The starting design was a nanobody modelled against holo-[acyl-carrier-protein] synthase from Ignavibacteria.

Target sequence: MIVGTGVDIIEIDRIQKSIERYEDRFLNKIYTPTEIEYCSAKADKYRRFAARWAIKEAVYKALMKFDETIAWKDISVKNDSDGAPVLEELEKITRIKEMGISVHITLSHSNNYAVAMAIAEK

Starting nanobody: QVQLQESGGGLVQAGGSLRLSCAASGSTLSKMIVDWDRQAPGKQRELVATIESGGTTNYADSVKGRFTISRDNAKNTVYLQMNSLKPEDTAVYYCNAFDVRFGRGFEEYWGQGTQVTVSS

Modelled complex:
């Protein structure tokens, strides 16, 4: 049974401008060290940072009714062995799973946008 | 509208102390990340200190052990206590706040700046 949903779309250029202007001040407020290391090593790093922003917004929207205290860095994205994005099982995500809630994420992008969706099911 | 007002700047002898204040209206600083930046004549603006919404603080190497950032939520104010001041600390000091809560995007607010002059 679906118990939560979230979607977010973000302009890649907005994320790029924030990173260029604020550098570590922006990055360290939004992303985990795992995410920064992964994205910064890629040629398309701004697209990857934008995708993670969209995932974090989408996941928050899907989960906020279960835990309003979820913050940006409580939601951390890594890639599984097939390269698909998955949530790192940090403390608050682990707690959600212990409530019997499974969270599914996906993302897509176009020329200038990243979009993400999150579905919470029980 | 969020507005930030710095105060507490002035002229001080080397080795002296000052406490800068950044008072906010229009929103609650306790939910924001607050930075103190400074800009000396002819130089680029540099980050001096940060206090996160959860209370974690960070400092530039040039001020560690001499400056302390703190927050008084009852007064909606962030402070920068500056001890053992050096002529190199002479600059305009800016308060800068970031609202990064979900659904708000990344919003930034600046104060007008307060001058600190350290005489030798």
């Amino acid at each position: 049974m679906i118990v939560g949903t979230g979607v977010d779309i973000i302009e890649i250029d907005r994320i790029q401008k924030s990173i260029e202007r604020y550098e570590d001040r922006f990055l360290n407020k939004i992303y985990t060290p795992t995410e920064i290391e992964y994205c910064s090593a890629k040629a398309d790093k701004y697209r990857r940072f934008a995708a993670r922003w969209a995932i974090k917004e989408a996941v928050y929207k899907a989960l906020m009714k279960f835990d309003e205290t979820i913050a940006w860095k409580d939601i951390s994205v890594k890639n599984d062995s097939d390269g698909a994005p998955v949530l790192e099982e940090l403390e608050k995500i682990t707690r959600i799973k212990e409530m019997g809630i499974s969270v599914h994420i996906t993302l897509s992008h176009s020329n200038n946008y990243a979009v993400a969706m999150a579905i919470a099911e029980k | 509208q969020v507005q930030l007002q710095e105060s507490g700047g002035g002229l001080v002898q080397a080795g002296g102390s000052l406490r800068l204040s950044c008072a906010a209206s229009g929103s609650t600083l306790s939910k924001m990340i607050v930075d103190w930046d400074r800009q000396a004549p002819g130089k680029q603006r540099e980050l001096v200190a940060t206090i996160e919404s959860g209370g974690t603080t960070n400092y530039a190497d040039s001020v560690k052990g001499r400056f302390t950032i703190s927050r008084d939520n009852a007064k909606n104010t962030v402070y920068l206590q500056m001890n053992s001041l050096k002529p190199e600390d002479t600059a305009v000091y800016y308060c800068n706040a970031f609202d990064v809560r979900f659904g708000r995007g990344f919003e930034e607010y600046w104060g007008q700046g307060t001058q600190v002059t350290v005489s030798s």

Residues are numbered sequentially along each chain, not by an antibody scheme. All structures and outcomes came from computation, and none was measured in an experiment.

The nanobody sat against a mostly helical surface, chiefly through CDR3. In that loop, Phe98, Val100, Phe102 and Phe106 supplied the packing, while Asn96, Gly103 and Glu108 made polar contacts. Ile33 and Asp35 in CDR1 and Asp37 in the framework met the target's basic Lys29 and Arg25. This design was the initial running best.

## Mutant 1: positions 96 and 102

Asparagine 96 to glutamine was paired with phenylalanine 102 to tyrosine. Asn96 had hydrogen-bonded to target Arg25, and Phe102 had lain against target Lys56, Glu57, Tyr60, Ala71 and Trp72. The mutant ranked worse than the running best. It could not be placed reliably, so neither the longer amide nor the added hydroxyl could be singled out.

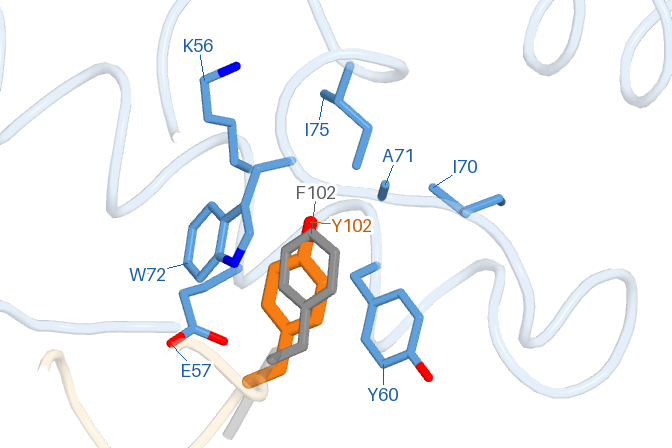
Phenylalanine 102 to tyrosine, with the old side chain gray, the new one orange, and target residues including Tyr60 and Trp72 blue. Dashes in these pictures mark polar contacts in a single prediction; the text follows the consensus of the predictions, so the two can differ.

## Mutant 2: position 102

Phenylalanine 102 to tryptophan enlarged the ring beside target Tyr60 and Trp72. Predicted affinity was essentially unchanged. The indole kept the old contacts, reached target Ile70 and Ile75, and hydrogen-bonded to the Ile70 backbone. The site apparently had room for a larger ring without rewarding it.

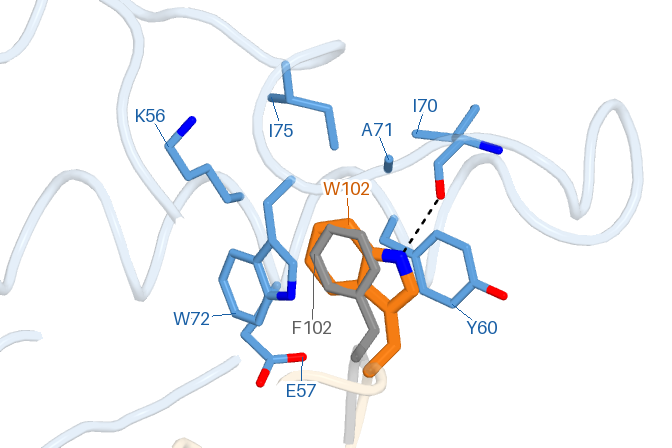
Phenylalanine 102 to tryptophan among target Tyr60, Ile70, Trp72 and Ile75.

## Mutant 3: position 35

Aspartate 35 to tyrosine replaced the CDR1 acid that formed a salt bridge with target Arg25. The ranking held level. Tyr35 leaned on target Tyr22, and binder Phe102 and Phe106 picked up target Ile70 and Ile15, respectively. Binder Arg45, however, approached the like-charged target Arg21. Gains and losses may have cancelled.

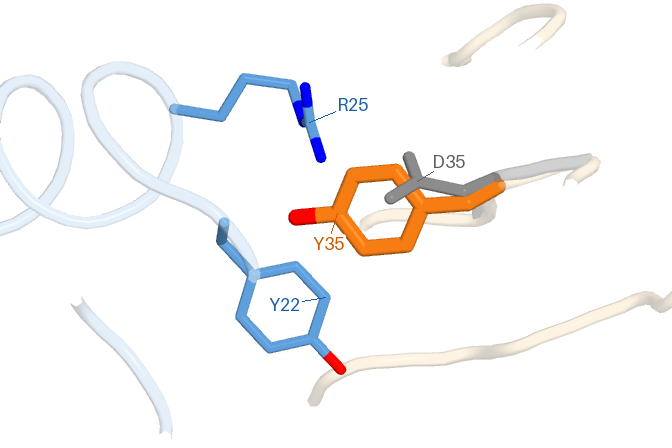
Aspartate 35 to tyrosine near target Tyr22 and Arg25, with the old binder overlaid on the new pose.

## Mutant 4: position 100

Valine 100 to tyrosine altered a CDR3 residue that touched target Ile30 and made a backbone hydrogen bond to target Trp72. By the score, the mutant was neither superior nor inferior. The backbone bond survived, and the ring met target Phe26 instead, probably trading one hydrophobic contact for a comparable one.

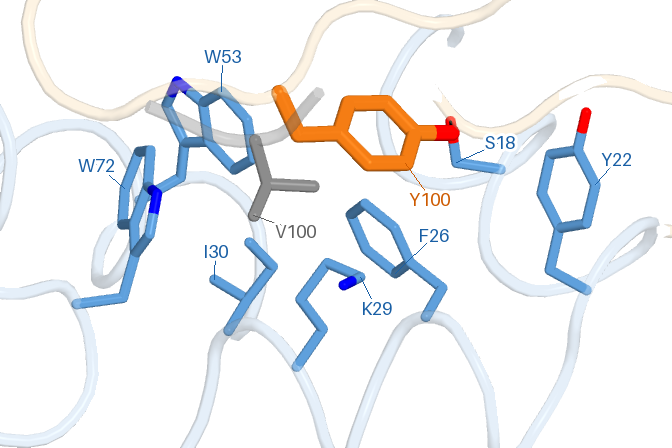
Valine 100 to tyrosine beside target Phe26, Ile30 and Trp72.

## Mutant 5: positions 98 and 103

This mutant combined phenylalanine 98 to glutamate with glycine 103 to glutamate. Phe98 had rested on target Tyr22 and Lys29, and the Gly103 backbone had bonded to target Glu57. Predicted affinity decreased, and no dependable pose emerged. Losing the ring or placing an acid near target Glu57 could each have been responsible.

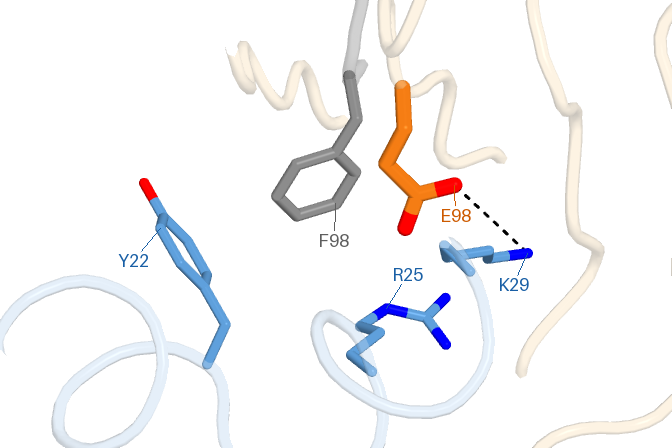
Phenylalanine 98 to glutamate near target Tyr22, Arg25 and Lys29.

## Mutant 6: position 33

Isoleucine 33 to arginine put a positive charge where CDR1 had packed against target Lys29. The mutant ranked about the same. Its pose was uncertain, however, so this was weak evidence that arginine fitted beside that lysine.

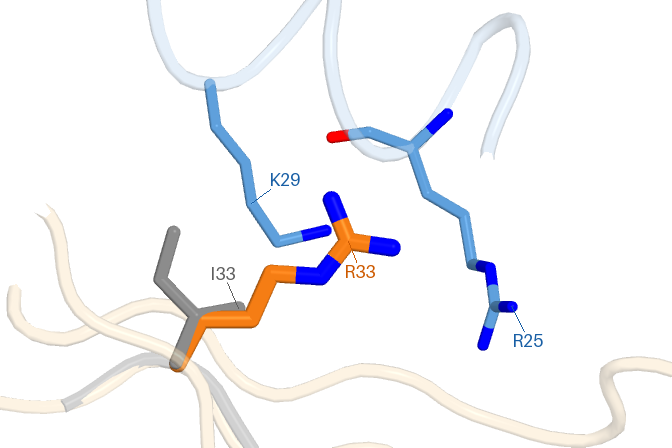
Isoleucine 33 to arginine near target Arg25 and Lys29, with the mutant overlaid on the earlier pose.

## Mutant 7: position 35

Aspartate 35 to glutamine exchanged the charged partner of target Arg25 for a neutral amide. Predicted affinity stayed much as it was. Gln35 only grazed that arginine, suggesting that the salt bridge had contributed little overall.

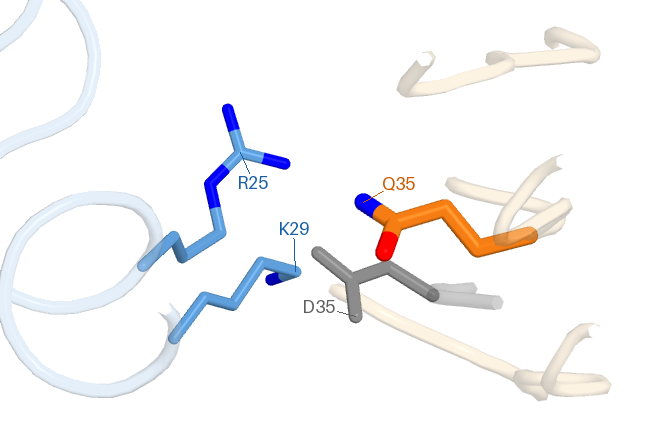
Aspartate 35 to glutamine near target Arg25 and Lys29.

## Mutant 8: position 106

Phenylalanine 106 to serine removed a CDR3 ring that lay on target Tyr22 and Phe26. The result was inferior by the score, with no trustworthy pose. A small polar side chain presumably could not cover that aromatic surface.

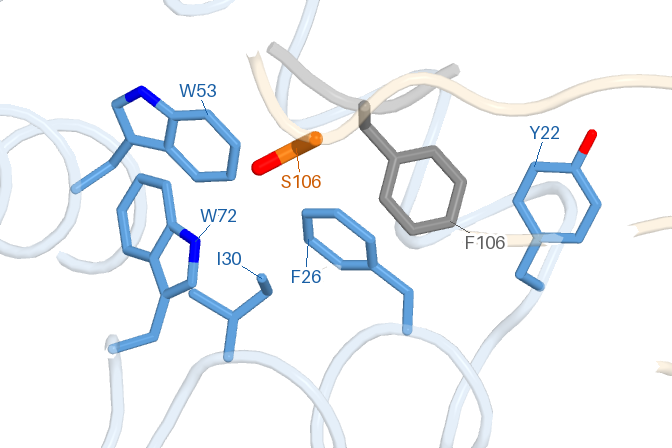
Phenylalanine 106 to serine near target Tyr22, Phe26 and Trp53.

## Mutant 9: position 35

Aspartate 35 to proline removed both the charge facing target Arg25 and a backbone NH. The mutant ranked alongside the running best. Pro35 contacted target Tyr22, while binder Asn58 settled against target Arg25, perhaps compensating for the lost ion pair.

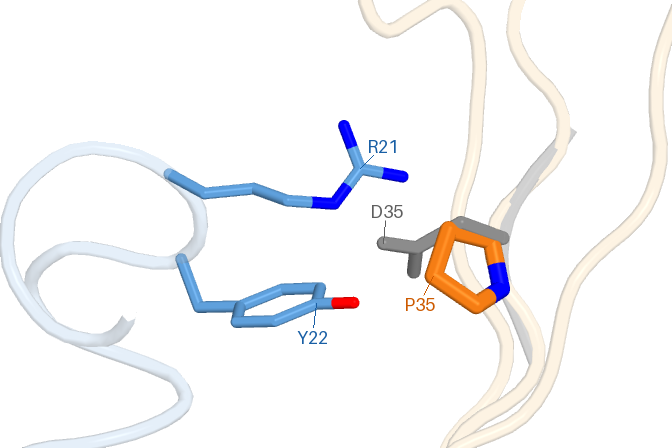
Aspartate 35 to proline near target Arg21 and Tyr22, with the old binder overlaid on the new pose.

## Mutant 10: positions 103 and 106

Glycine 103 to leucine came with phenylalanine 106 to arginine. The glycine had bonded through its backbone to target Glu57, and the ring had touched target Tyr22 and Phe26. This pair ranked lower and could not be positioned with confidence. Losing Phe106 may have sufficed, as in the serine mutant, leaving the leucine's effect unknown.

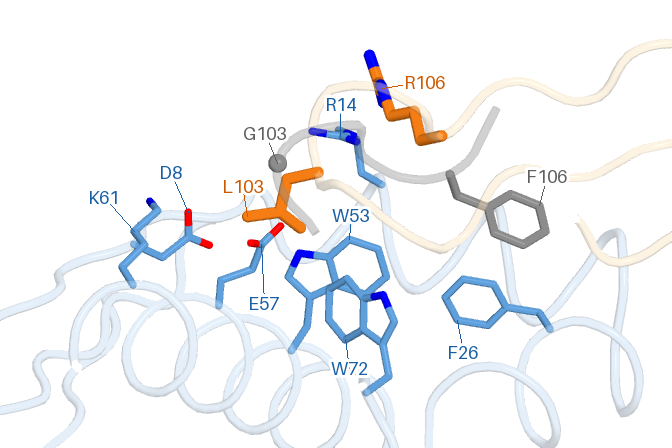
Glycine 103 to leucine and phenylalanine 106 to arginine near target Phe26, Trp53 and Glu57, with the mutant overlaid on the earlier pose.

## Mutant 11: position 35

Aspartate 35 to tryptophan put a bulky ring in place of the salt bridge to target Arg25. Predicted affinity hardly moved. Like tyrosine and proline, Trp35 lay against target Tyr22. Such different residues ranking alike suggested a permissive position. The starting design was still the running best.

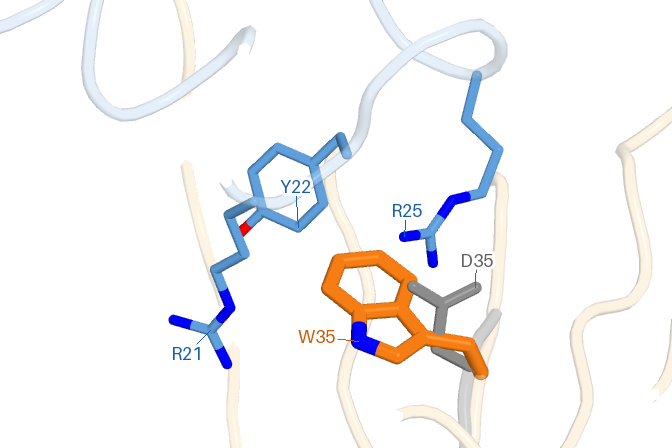
Aspartate 35 to tryptophan near target Arg21, Tyr22 and Arg25, with the old binder overlaid on the new pose.

## Mutant 12: position 103

Glycine 103 to arginine added a long side chain where only the backbone had engaged target Glu57. Predicted affinity increased, and the mutant became the running best. Arg103 kept the backbone bond and stretched across target Tyr60, Lys61 and Met64. Its hydrocarbon stem probably covered surface that glycine had left bare. No salt bridge appeared, so packing was the likelier explanation.

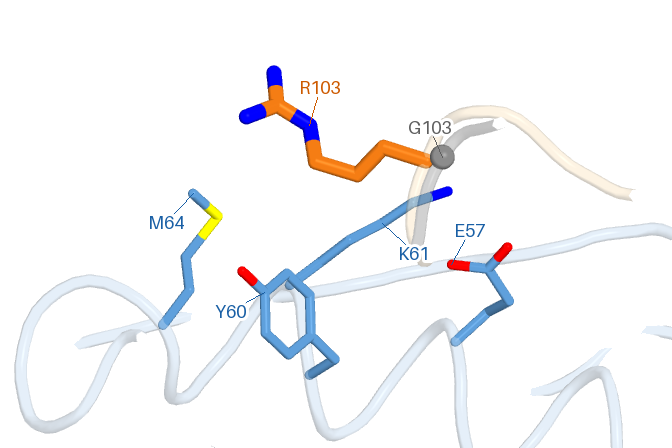
Glycine 103 to arginine beside target Glu57, Tyr60, Lys61 and Met64.

## Mutant 13: positions 32 and 101

Methionine 32 to tyrosine and arginine 101 to valine were added to the Arg103 design. Met32 in CDR1 had no consistent target contact, and Arg101 in CDR3 only brushed target Glu57 and Trp72. The mutant ranked far higher and became the running best, carrying both swaps forward.

Neither new residue touched the target more than its predecessor. Elsewhere, binder Glu52 gained packing against target Arg25, and binder Phe106 lost a backbone hydrogen bond to target Arg14. These contacts did not explain so large a gain. Altered loop shape or reduced positive charge near a basic surface might have helped, but neither swap was tested alone.

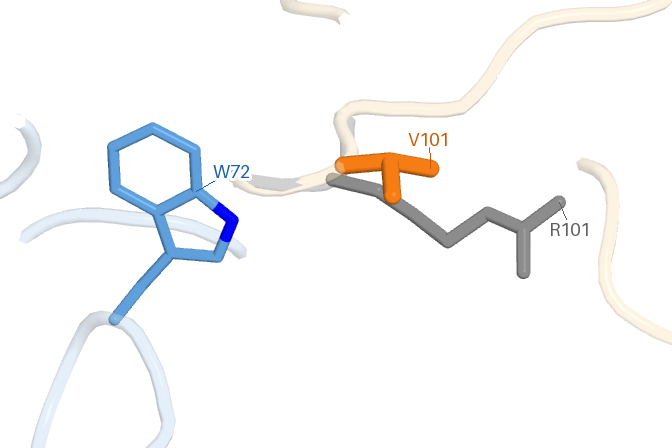
Arginine 101 to valine near target Trp72.

## Mutant 14: position 108

Glutamate 108 to tyrosine changed a CDR3 residue that, in the running best, hydrogen-bonded to target Tyr22. Predicted affinity decreased sharply. Tyr108 merely packed against that tyrosine. Binder Asn96 also lost its hydrogen bond to target Tyr22, and binder Phe106 left target Ile10, although binder Asp99 gained packing on target Lys29. The glutamate had probably supported a polar network that the ring disrupted.

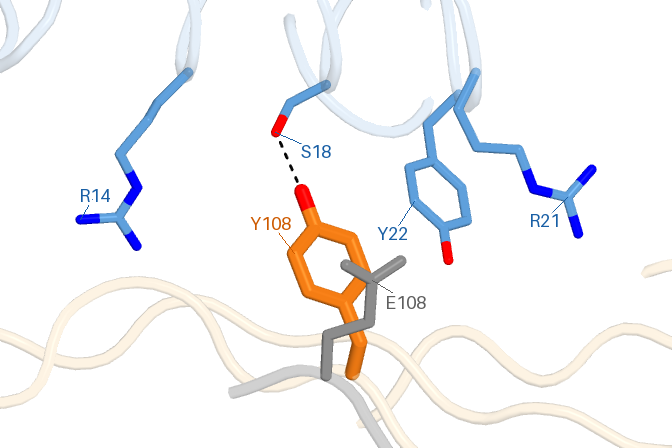
Glutamate 108 to tyrosine near target Arg14, Ser18, Arg21 and Tyr22.

## Mutant 15: positions 33 and 106

Isoleucine 33 to leucine accompanied phenylalanine 106 to glycine. Ile33 had touched target Arg25 and Lys29, while Phe106 by now nestled among target Ile10, Arg14, Phe26 and Trp53. The mutant was far inferior by the score.

Leu33 shifted to target Tyr22, and Gly106 offered only a backbone hydrogen bond to target Arg14. Binder Val100 gained a backbone bond to target Trp72, but binder Glu52 lost target Arg25. The missing ring was the likelier cause, though the leucine could have contributed.

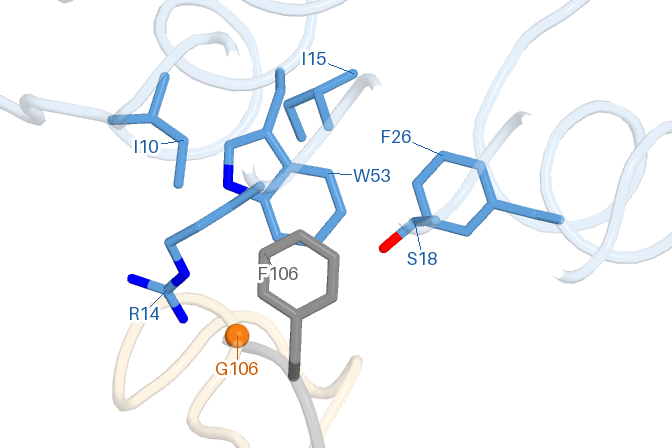
Phenylalanine 106 to glycine among target Ile10, Arg14, Phe26 and Trp53.

## Mutant 16: position 106

Phenylalanine 106 to asparagine, made alone, replaced the ring against target Ile10, Arg14, Phe26 and Trp53 with a small amide. It ranked much worse. Asn106 hydrogen-bonded to target Ser18, binder Glu108 gained packing on target Tyr22, and binder Glu52 again lost target Arg25. The new polar bond apparently could not replace hydrophobic burial, consistent with every other swap here.

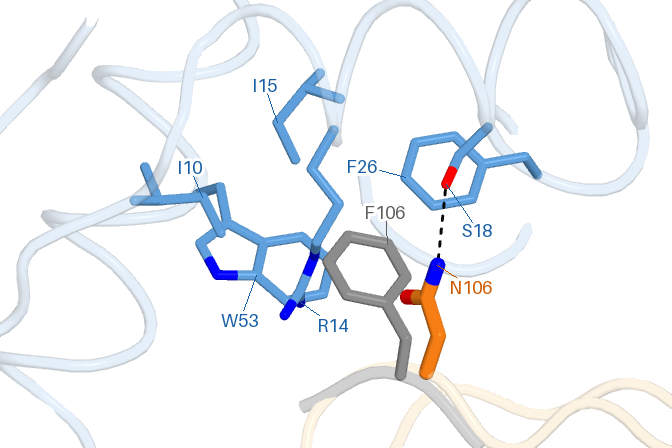
Phenylalanine 106 to asparagine near target Ile10, Ser18, Phe26 and Trp53.

## The overall best

Mutant 13 was the overall best, carrying methionine 32 to tyrosine, arginine 101 to valine and glycine 103 to arginine. It ranked far above the start, and its interface was predicted with confidence.

Final nanobody: QVQLQESGGGLVQAGGSLRLSCAASGSTLSKYIVDWDRQAPGKQRELVATIESGGTTNYADSVKGRFTISRDNAKNTVYLQMNSLKPEDTAVYYCNAFDVVFRRGFEEYWGQGTQVTVSS

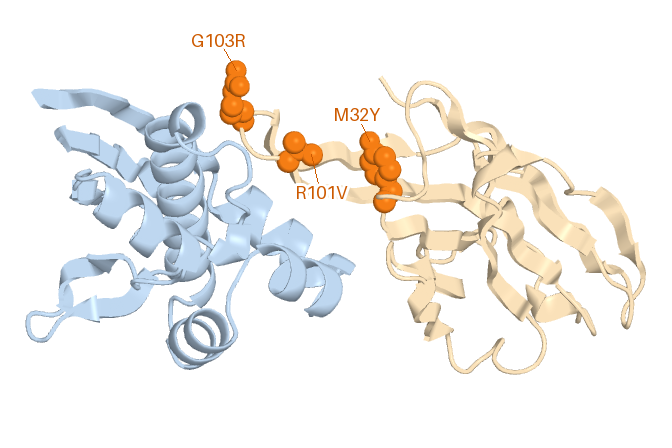
The final complex, with the target pale blue, the binder pale orange, and side chains differing from the start as orange spheres.

## What this target wants

The predictions favored a CDR3 that covered the target's hydrophobic surface. At binder position 106, they favored phenylalanine against target Ile10, Phe26 and Trp53. Position 102 accepted phenylalanine or tryptophan beside target Tyr60 and Trp72, and position 100 accepted valine or tyrosine. At 103, arginine's long side chain was preferred to glycine. Tyr32 and Val101 were favored as a pair, for unclear reasons.

Around target Tyr22, the modelled interface used hydrogen bonds from binder Glu108 and Asn96 and packing from binder Phe98, though only position 108 was tested alone. Binder Asp35, Asp37 and Asp99 complemented the target's basic patch of Arg21, Arg25 and Lys29, but Asp35 had been replaceable in the starting design.

The predictions argued against small or polar residues at 106, against trading Glu108 for tyrosine, and against assuming that extra contacts alone would improve a design.